# Reshaping a nanobody against a DUF4325 protein

The target was a DUF4325 domain-containing protein from Eubacteriales, possibly one domain of it: MMDNSIVLEFDKSIPNLAGYEYGVSIYEEQIKGKLDISKNFEIEFPDYIEMIASSFVQGLFSDIVNQIGLANTESRLTIKAATLDIAESIKRKL

The starting nanobody was: EVQLVESGGGLVQAGGSLRLSCAASGFIFSINTMYWYRQAPGKEREWVAAIESDGTTDYADSVKGRFTISRDNSKNTVYLQMNSLKPEDTAVYYCNVQVLRPGLRPEAYWGQGTQVTVSS

Modelled complex:
Amino acid sequence: MMDNSIVLEFDKSIPNLAGYEYGVSIYEEQIKGKLDISKNFEIEFPDYIEMIASSFVQGLFSDIVNQIGLANTESRLTIKAATLDIAESIKRKL
Amino acid sequence: EVQLVESGGGLVQAGGSLRLSCAASGFIFSINTMYWYRQAPGKEREWVAAIESDGTTDYADSVKGRFTISRDNSKNTVYLQMNSLKPEDTAVYYCNVQVLRPGLRPEAYWGQGTQVTVSS
């Protein structure tokens, strides 16, 4: 298995990806322990996601940043999203 | 109780401008991201703009360069300045916030909306 990648899933009854603690809960439920962060890794946001608040991104990546640092997180992380603009927007909020 | 009250909608000619306001209460405004959504007749509600607690903004592609979201934390109010309006901007505009509650699950709150009608 060379696929070091996660596709995130969200409860559509919650309209916005916002809130630090919500970000942490998604990380713990869907990412923690499922990626090798010593290598390049990928996180994919479903195509219906158009906007993500910086507080959510901070919570989502907080444990990874604590473990490997911001510079390594930025260099190892690829974000996939509906468009390249959305993916860049998410990555800028690290 | 969380309350969001939109105002400032109306009828305007294409090319015109309107400024919407959303007065907020019942939550800590200054730390929450505020959103504008809109819903045109017969269509699903769509995201328009967001403004984060630090002032960072983002916009749907259809409104970039024409709409500006802003906030005044001293008045617990978020604004949407709409310029170069087009008939396709005709919709009910909703203010929205997603507030974290004790017990983990975020809750979304919506205003009742303000009608914007853009005539050609």

The site centered on a target loop running from I14 to G19, together with target Y22 and the stretch from M51 to S54. The nanobody met it with all three binding loops (CDR1, CDR2 and CDR3) and with framework residues Y37, W47 and W110. Numbering is sequential along each chain, and residues belong to the nanobody unless marked as the target's.

All structures and binding effects here were computed, and none was tested experimentally. Each design was built on and compared with the best so far, called the reference.

1. L100Y/A108Y, both in CDR3, was predicted to strengthen binding and became the reference. L100 had touched target G19, whereas Y100 lay against target E21 and Y22. Y108 kept alanine's contact with target P15, added I14 and N16, and hydrogen-bonded to the N16 backbone. Meanwhile, Q98 moved its backbone bond from target N16 to A18. Either larger ring may have helped by covering more surface.

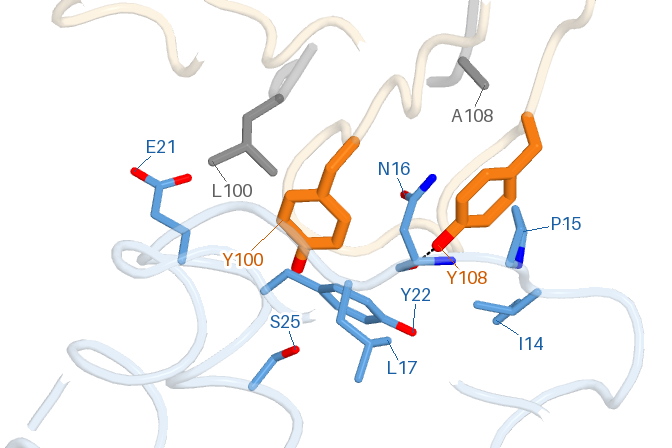
L100Y/A108Y near target I14–L17, E21, Y22 and S25, with old side chains gray, new ones orange and target residues blue. Here and below, any dashes link polar atoms that lie close in one sampled model; the discussion ignores those that don't recur across predictions.

2. Y35F, in CDR1, was predicted to be highly advantageous and was carried forward. The ring still met target N16 and M51 and now reached A18, which T33 also touched. Only a hydroxyl was removed, suggesting that this partly nonpolar patch accommodated that polar group poorly.

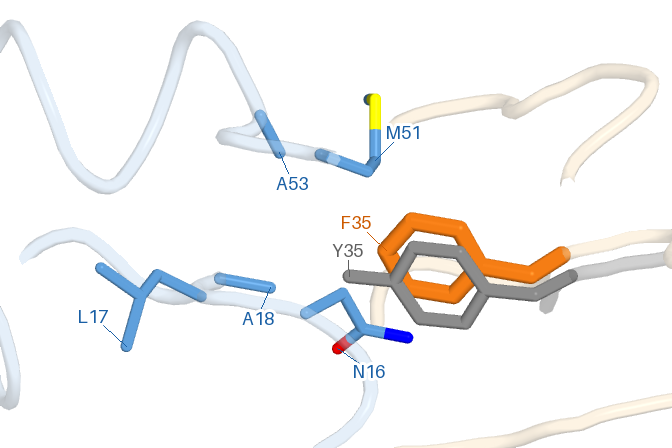
Y35F beside target N16, A18 and M51.

3. Y100H/Y108F was much less likely to bind, by the model. In the reference, Y100 also hydrogen-bonded to target S25. H100 stayed against target E21 and Y22 without that bond, while F108 kept target I14 and P15 but lost N16. Ring contact alone seemed insufficient, though either replacement could have been responsible.

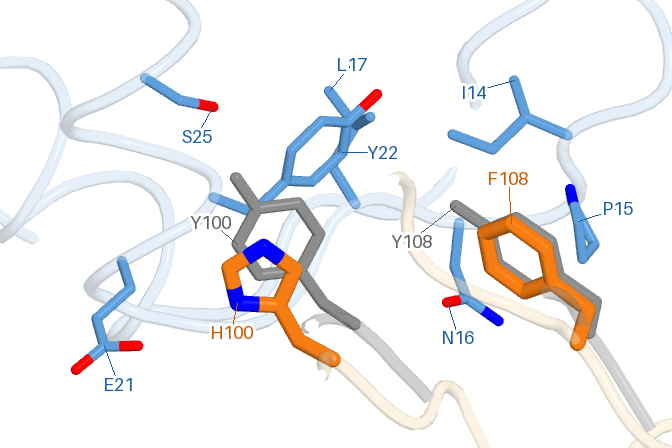
Y100H/Y108F with target I14–L17, E21, Y22 and S25.

4. T56S/Y100P was predicted to weaken binding. T56, in CDR2, had only grazed target S54, and serine made no lasting contact. Proline gave up all of tyrosine's interactions with target E21, Y22 and S25, probably the greater loss. A new hydrogen bond from R105 to target S13 apparently did not compensate.

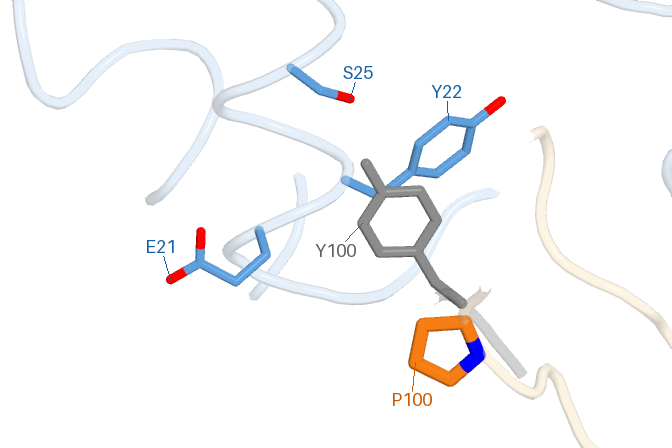
Y100P near target E21, Y22 and S25.

5. E52Y, in CDR2, was predicted to be severely damaging. Glutamate had hydrogen-bonded to the backbones and side chains of target S54 and S55. Tyrosine leaned on target A53 and kept only the S54 backbone bond. A carboxylate can accept hydrogen bonds from several directions, which likely suited these serines better than a lone hydroxyl.

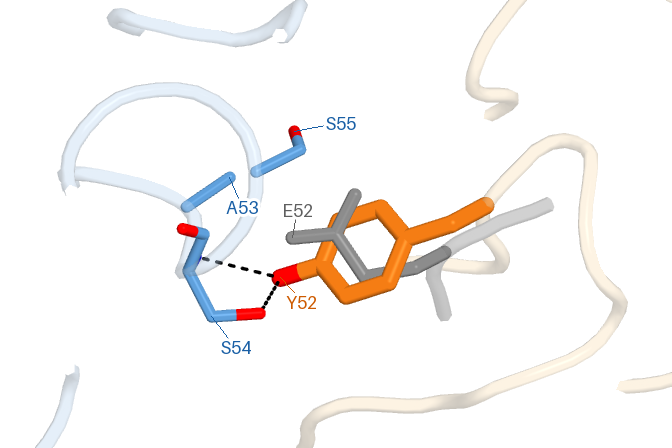
E52Y beside target A53, S54 and S55.

6. With F35L/Y100F, predicted binding weakened sharply. Leucine retained target N16 but no longer reached A18 or M51. F100 preserved the ring contacts with target E21 and Y22 but had no hydroxyl for S25. Both chemically conservative replacements removed interactions, and their costs could not be separated.

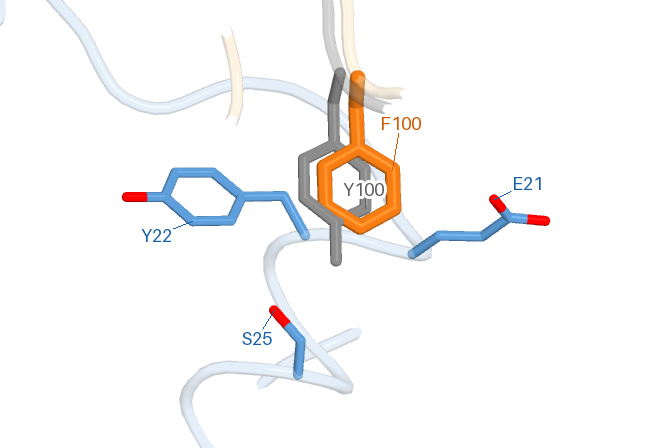
Y100F alongside target E21, Y22 and S25.

7. F35L/E52D made binding far less likely in the model. Leucine again lost target A18 and M51. Aspartate, one carbon shorter than glutamate, kept the backbone bonds but missed the side chain of target S55, and Y100 lost its bond to target S25. With charge unchanged, reach and shape were plausible causes.

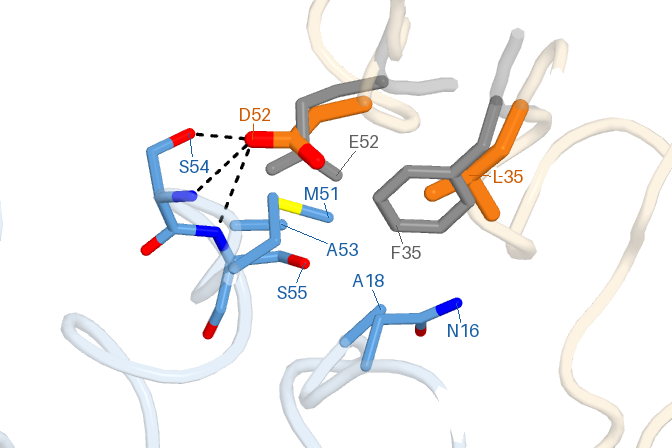
F35L/E52D with target N16, A18, M51, S54 and S55.

8. Y108R was predicted to weaken binding greatly. Tyrosine had covered target I14, P15 and N16, a surface that may suit a flat ring better than a flexible, charged chain. The model could not place this design reliably, so its contacts offered no explanation.

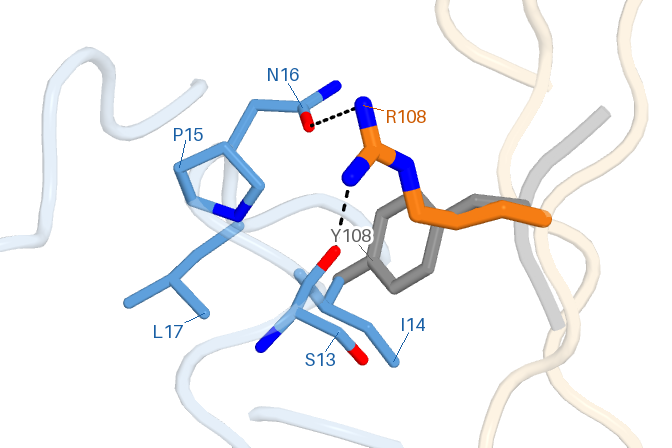
Y108R near target S13–L17.

9. Y100D/Y108N was very damaging, according to the prediction. D100 formed hydrogen bonds to the backbone of target Y20, E21 and Y22, but lacked the S25 bond. N108 touched target P15 and bonded to N16 while losing I14, and E52 lost its bonds to target S55. New polar contacts apparently could not make up for these losses.

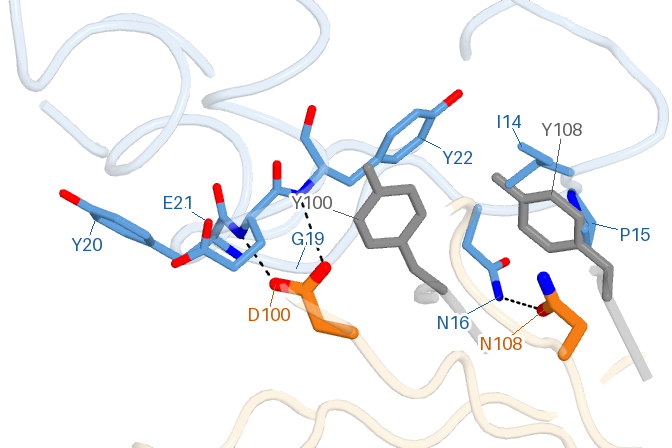
Y100D/Y108N with target I14–N16 and G19–Y22.

10. The model rated E52S/Y108M much less likely to bind. Of glutamate's network, the short serine retained only bonding to the target S54 side chain. Methionine touched target I14 and P15 but lost N16, and Y37 lost its bond to the target P15 backbone. Hydrogen bonding had thinned in both regions, a likely cause.

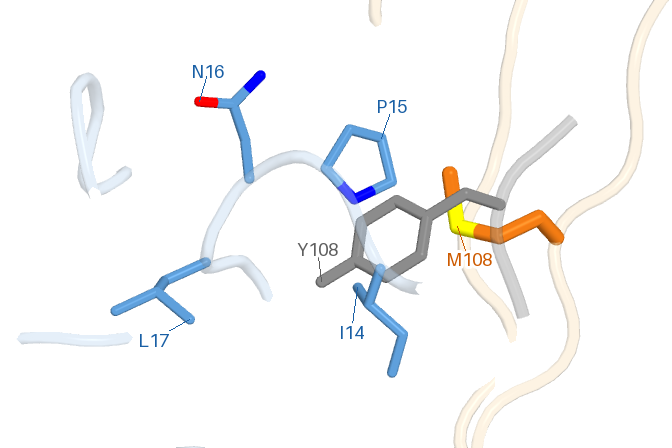
Y108M beside target I14–L17.

11. F35Y/Y108F was predicted to be strongly damaging. No dependable binding arrangement emerged, leaving the new contacts unknown. The design restored the hydroxyl whose removal had helped at position 35 and deleted the one that could bond to the target N16 backbone from position 108, so both replacements were suspect.

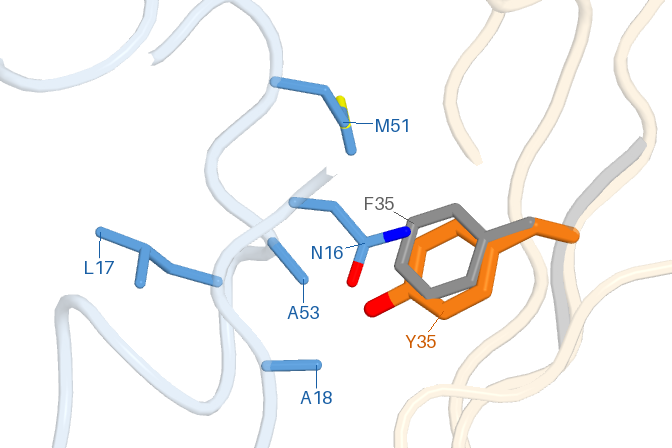
F35Y laid onto the reference's pose, near target N16, A18 and M51.

12. For E52L/T56A, the prediction was much weaker binding. This design also could not be positioned with confidence. Leucine's side chain cannot reproduce glutamate's hydrogen bonds to target S54 and S55, making it a likelier cause than the loss of the marginal T56 contact.

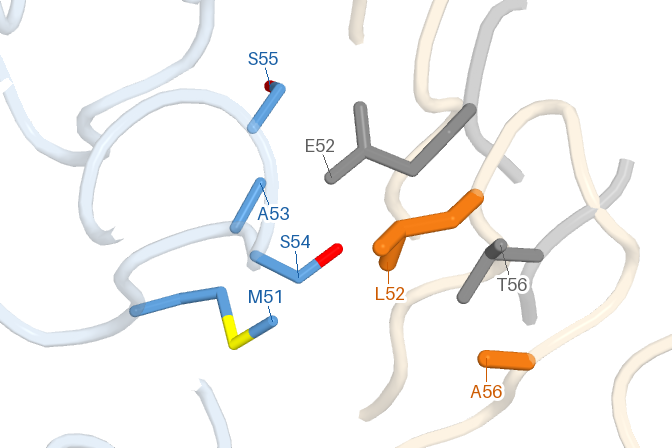
E52L/T56A near target M51, A53, S54 and S55.

13. F35I/R105K was predicted to be advantageous and became the reference. Isoleucine lost target A18 but held N16 and, unlike leucine, M51. Nearby, T33 gained a hydrogen bond to target S55. R105, in CDR3, had initially formed a salt bridge with target D11 but by now only brushed it, and lysine made no persistent contact. A better CDR1 fit was plausible, although neither replacement was tested alone.

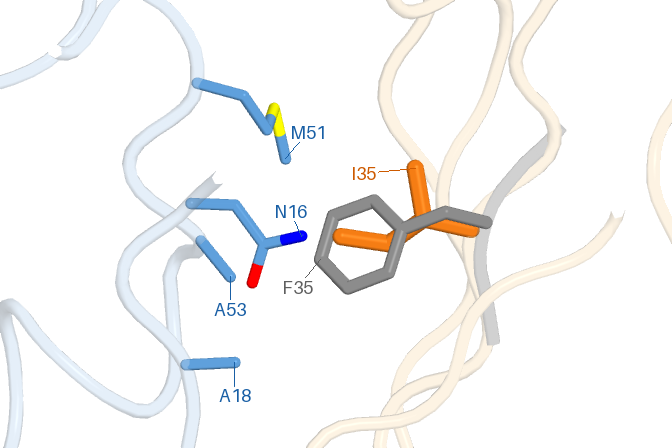
F35I beside target N16, A18 and M51.

14. Y108V was less likely to bind, by the model. Valine kept the nonpolar contacts with target I14 and P15 but lost N16. Q98 shifted from target A18 to bond with N16, and Y100 lost its bond to target S25. The rearrangement seemed an incomplete substitute for tyrosine.

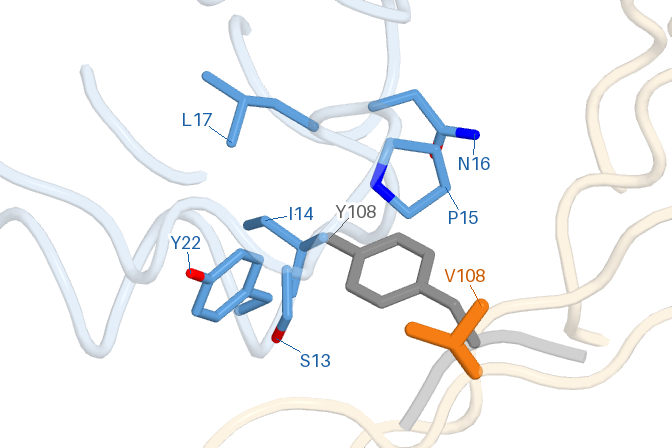
Y108V with target S13–L17 and Y22.

15. I35Y/P102H was predicted to weaken binding substantially. Y35 kept target N16 and M51 and even hydrogen-bonded to N16, but T33 and E52 lost their bonds to the target S55 side chain. In CDR3, P102 had skimmed target E21, and histidine found no stable partner. Tyrosine may have disturbed its neighbors, consistent with design 2.

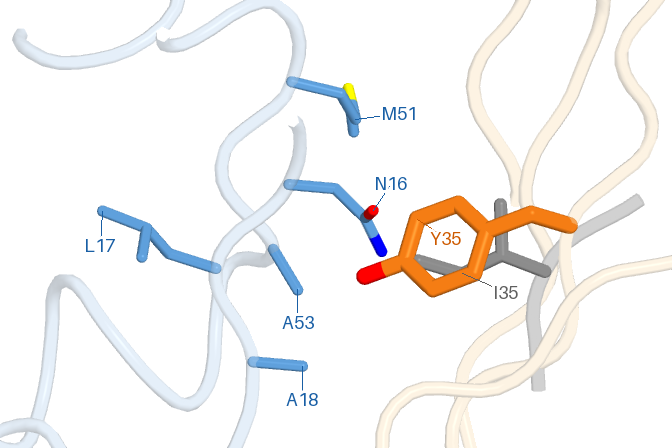
I35Y near target N16, A18 and M51.

16. A50Y/Q98N was predicted to be tolerated, with binding about unchanged, and the reference stayed. In CDR2, alanine had scarcely reached target M51, whereas tyrosine rested on target M51 and A53 and bonded to K93 and the S54 backbone. N98, in CDR3, kept the backbone bond to target A18 but lost its close packing there, and I35 lost target N16. Gains and losses may have canceled.

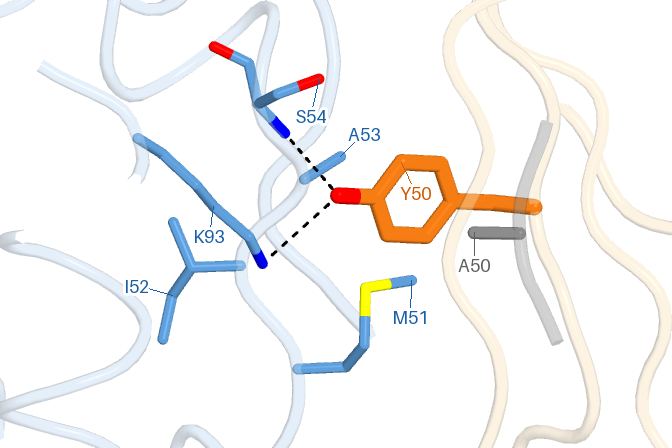
A50Y among target M51, A53, S54 and K93.

17. T33N, in CDR1, was predicted to be highly damaging. Asparagine still touched target A18 but lacked threonine's bond to S55. Elsewhere, I35 lost target M51, E52 its bond to the target S54 side chain, and Y100 its bond to target S25. A slightly larger side chain here appeared to unsettle the wider interface.

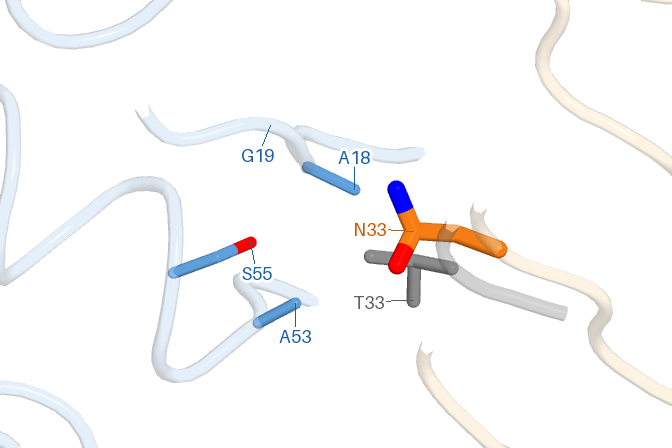
T33N beside target A18, G19, A53 and S55.

The best overall was design 13, which carried Y35I/L100Y/R105K/A108Y and was predicted to bind far better than the start, with a confidently modeled interface: EVQLVESGGGLVQAGGSLRLSCAASGFIFSINTMIWYRQAPGKEREWVAAIESDGTTDYADSVKGRFTISRDNSKNTVYLQMNSLKPEDTAVYYCNVQVYRPGLKPEYYWGQGTQVTVSS

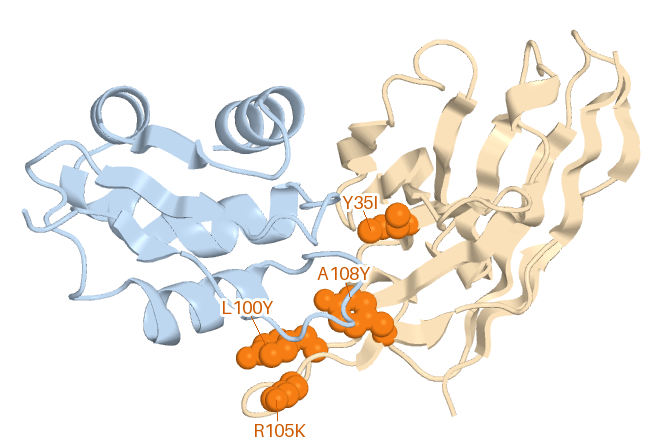
The final complex, with the target pale blue, the nanobody pale orange and side chains that differ from the start as orange spheres.

For this target, the predictions favor tyrosines at binder positions 100 and 108, each pairing ring contact with a hydrogen bond. Y100 serves target E21, Y22 and S25, and Y108 serves target I14–N16. At position 35 they favor a nonpolar side chain that reaches target M51, such as isoleucine or phenylalanine. Target S54 and S55 are best met by glutamate at 52, supported by threonine at 33. Around these, Y37 and N96 bond to target N16, W47 and W110 cover target M51 and P15 respectively, and D58 forms a salt bridge with target K93, though none of these binder positions was varied.

The predictions argue against tyrosine at 35, asparagine at 33, and giving up E52, Y100 or Y108. Leucine at 35 also fared poorly, although it, like every replacement at 100, was tested only alongside another change. Added contacts alone did not ensure stronger predicted binding when existing ones were lost.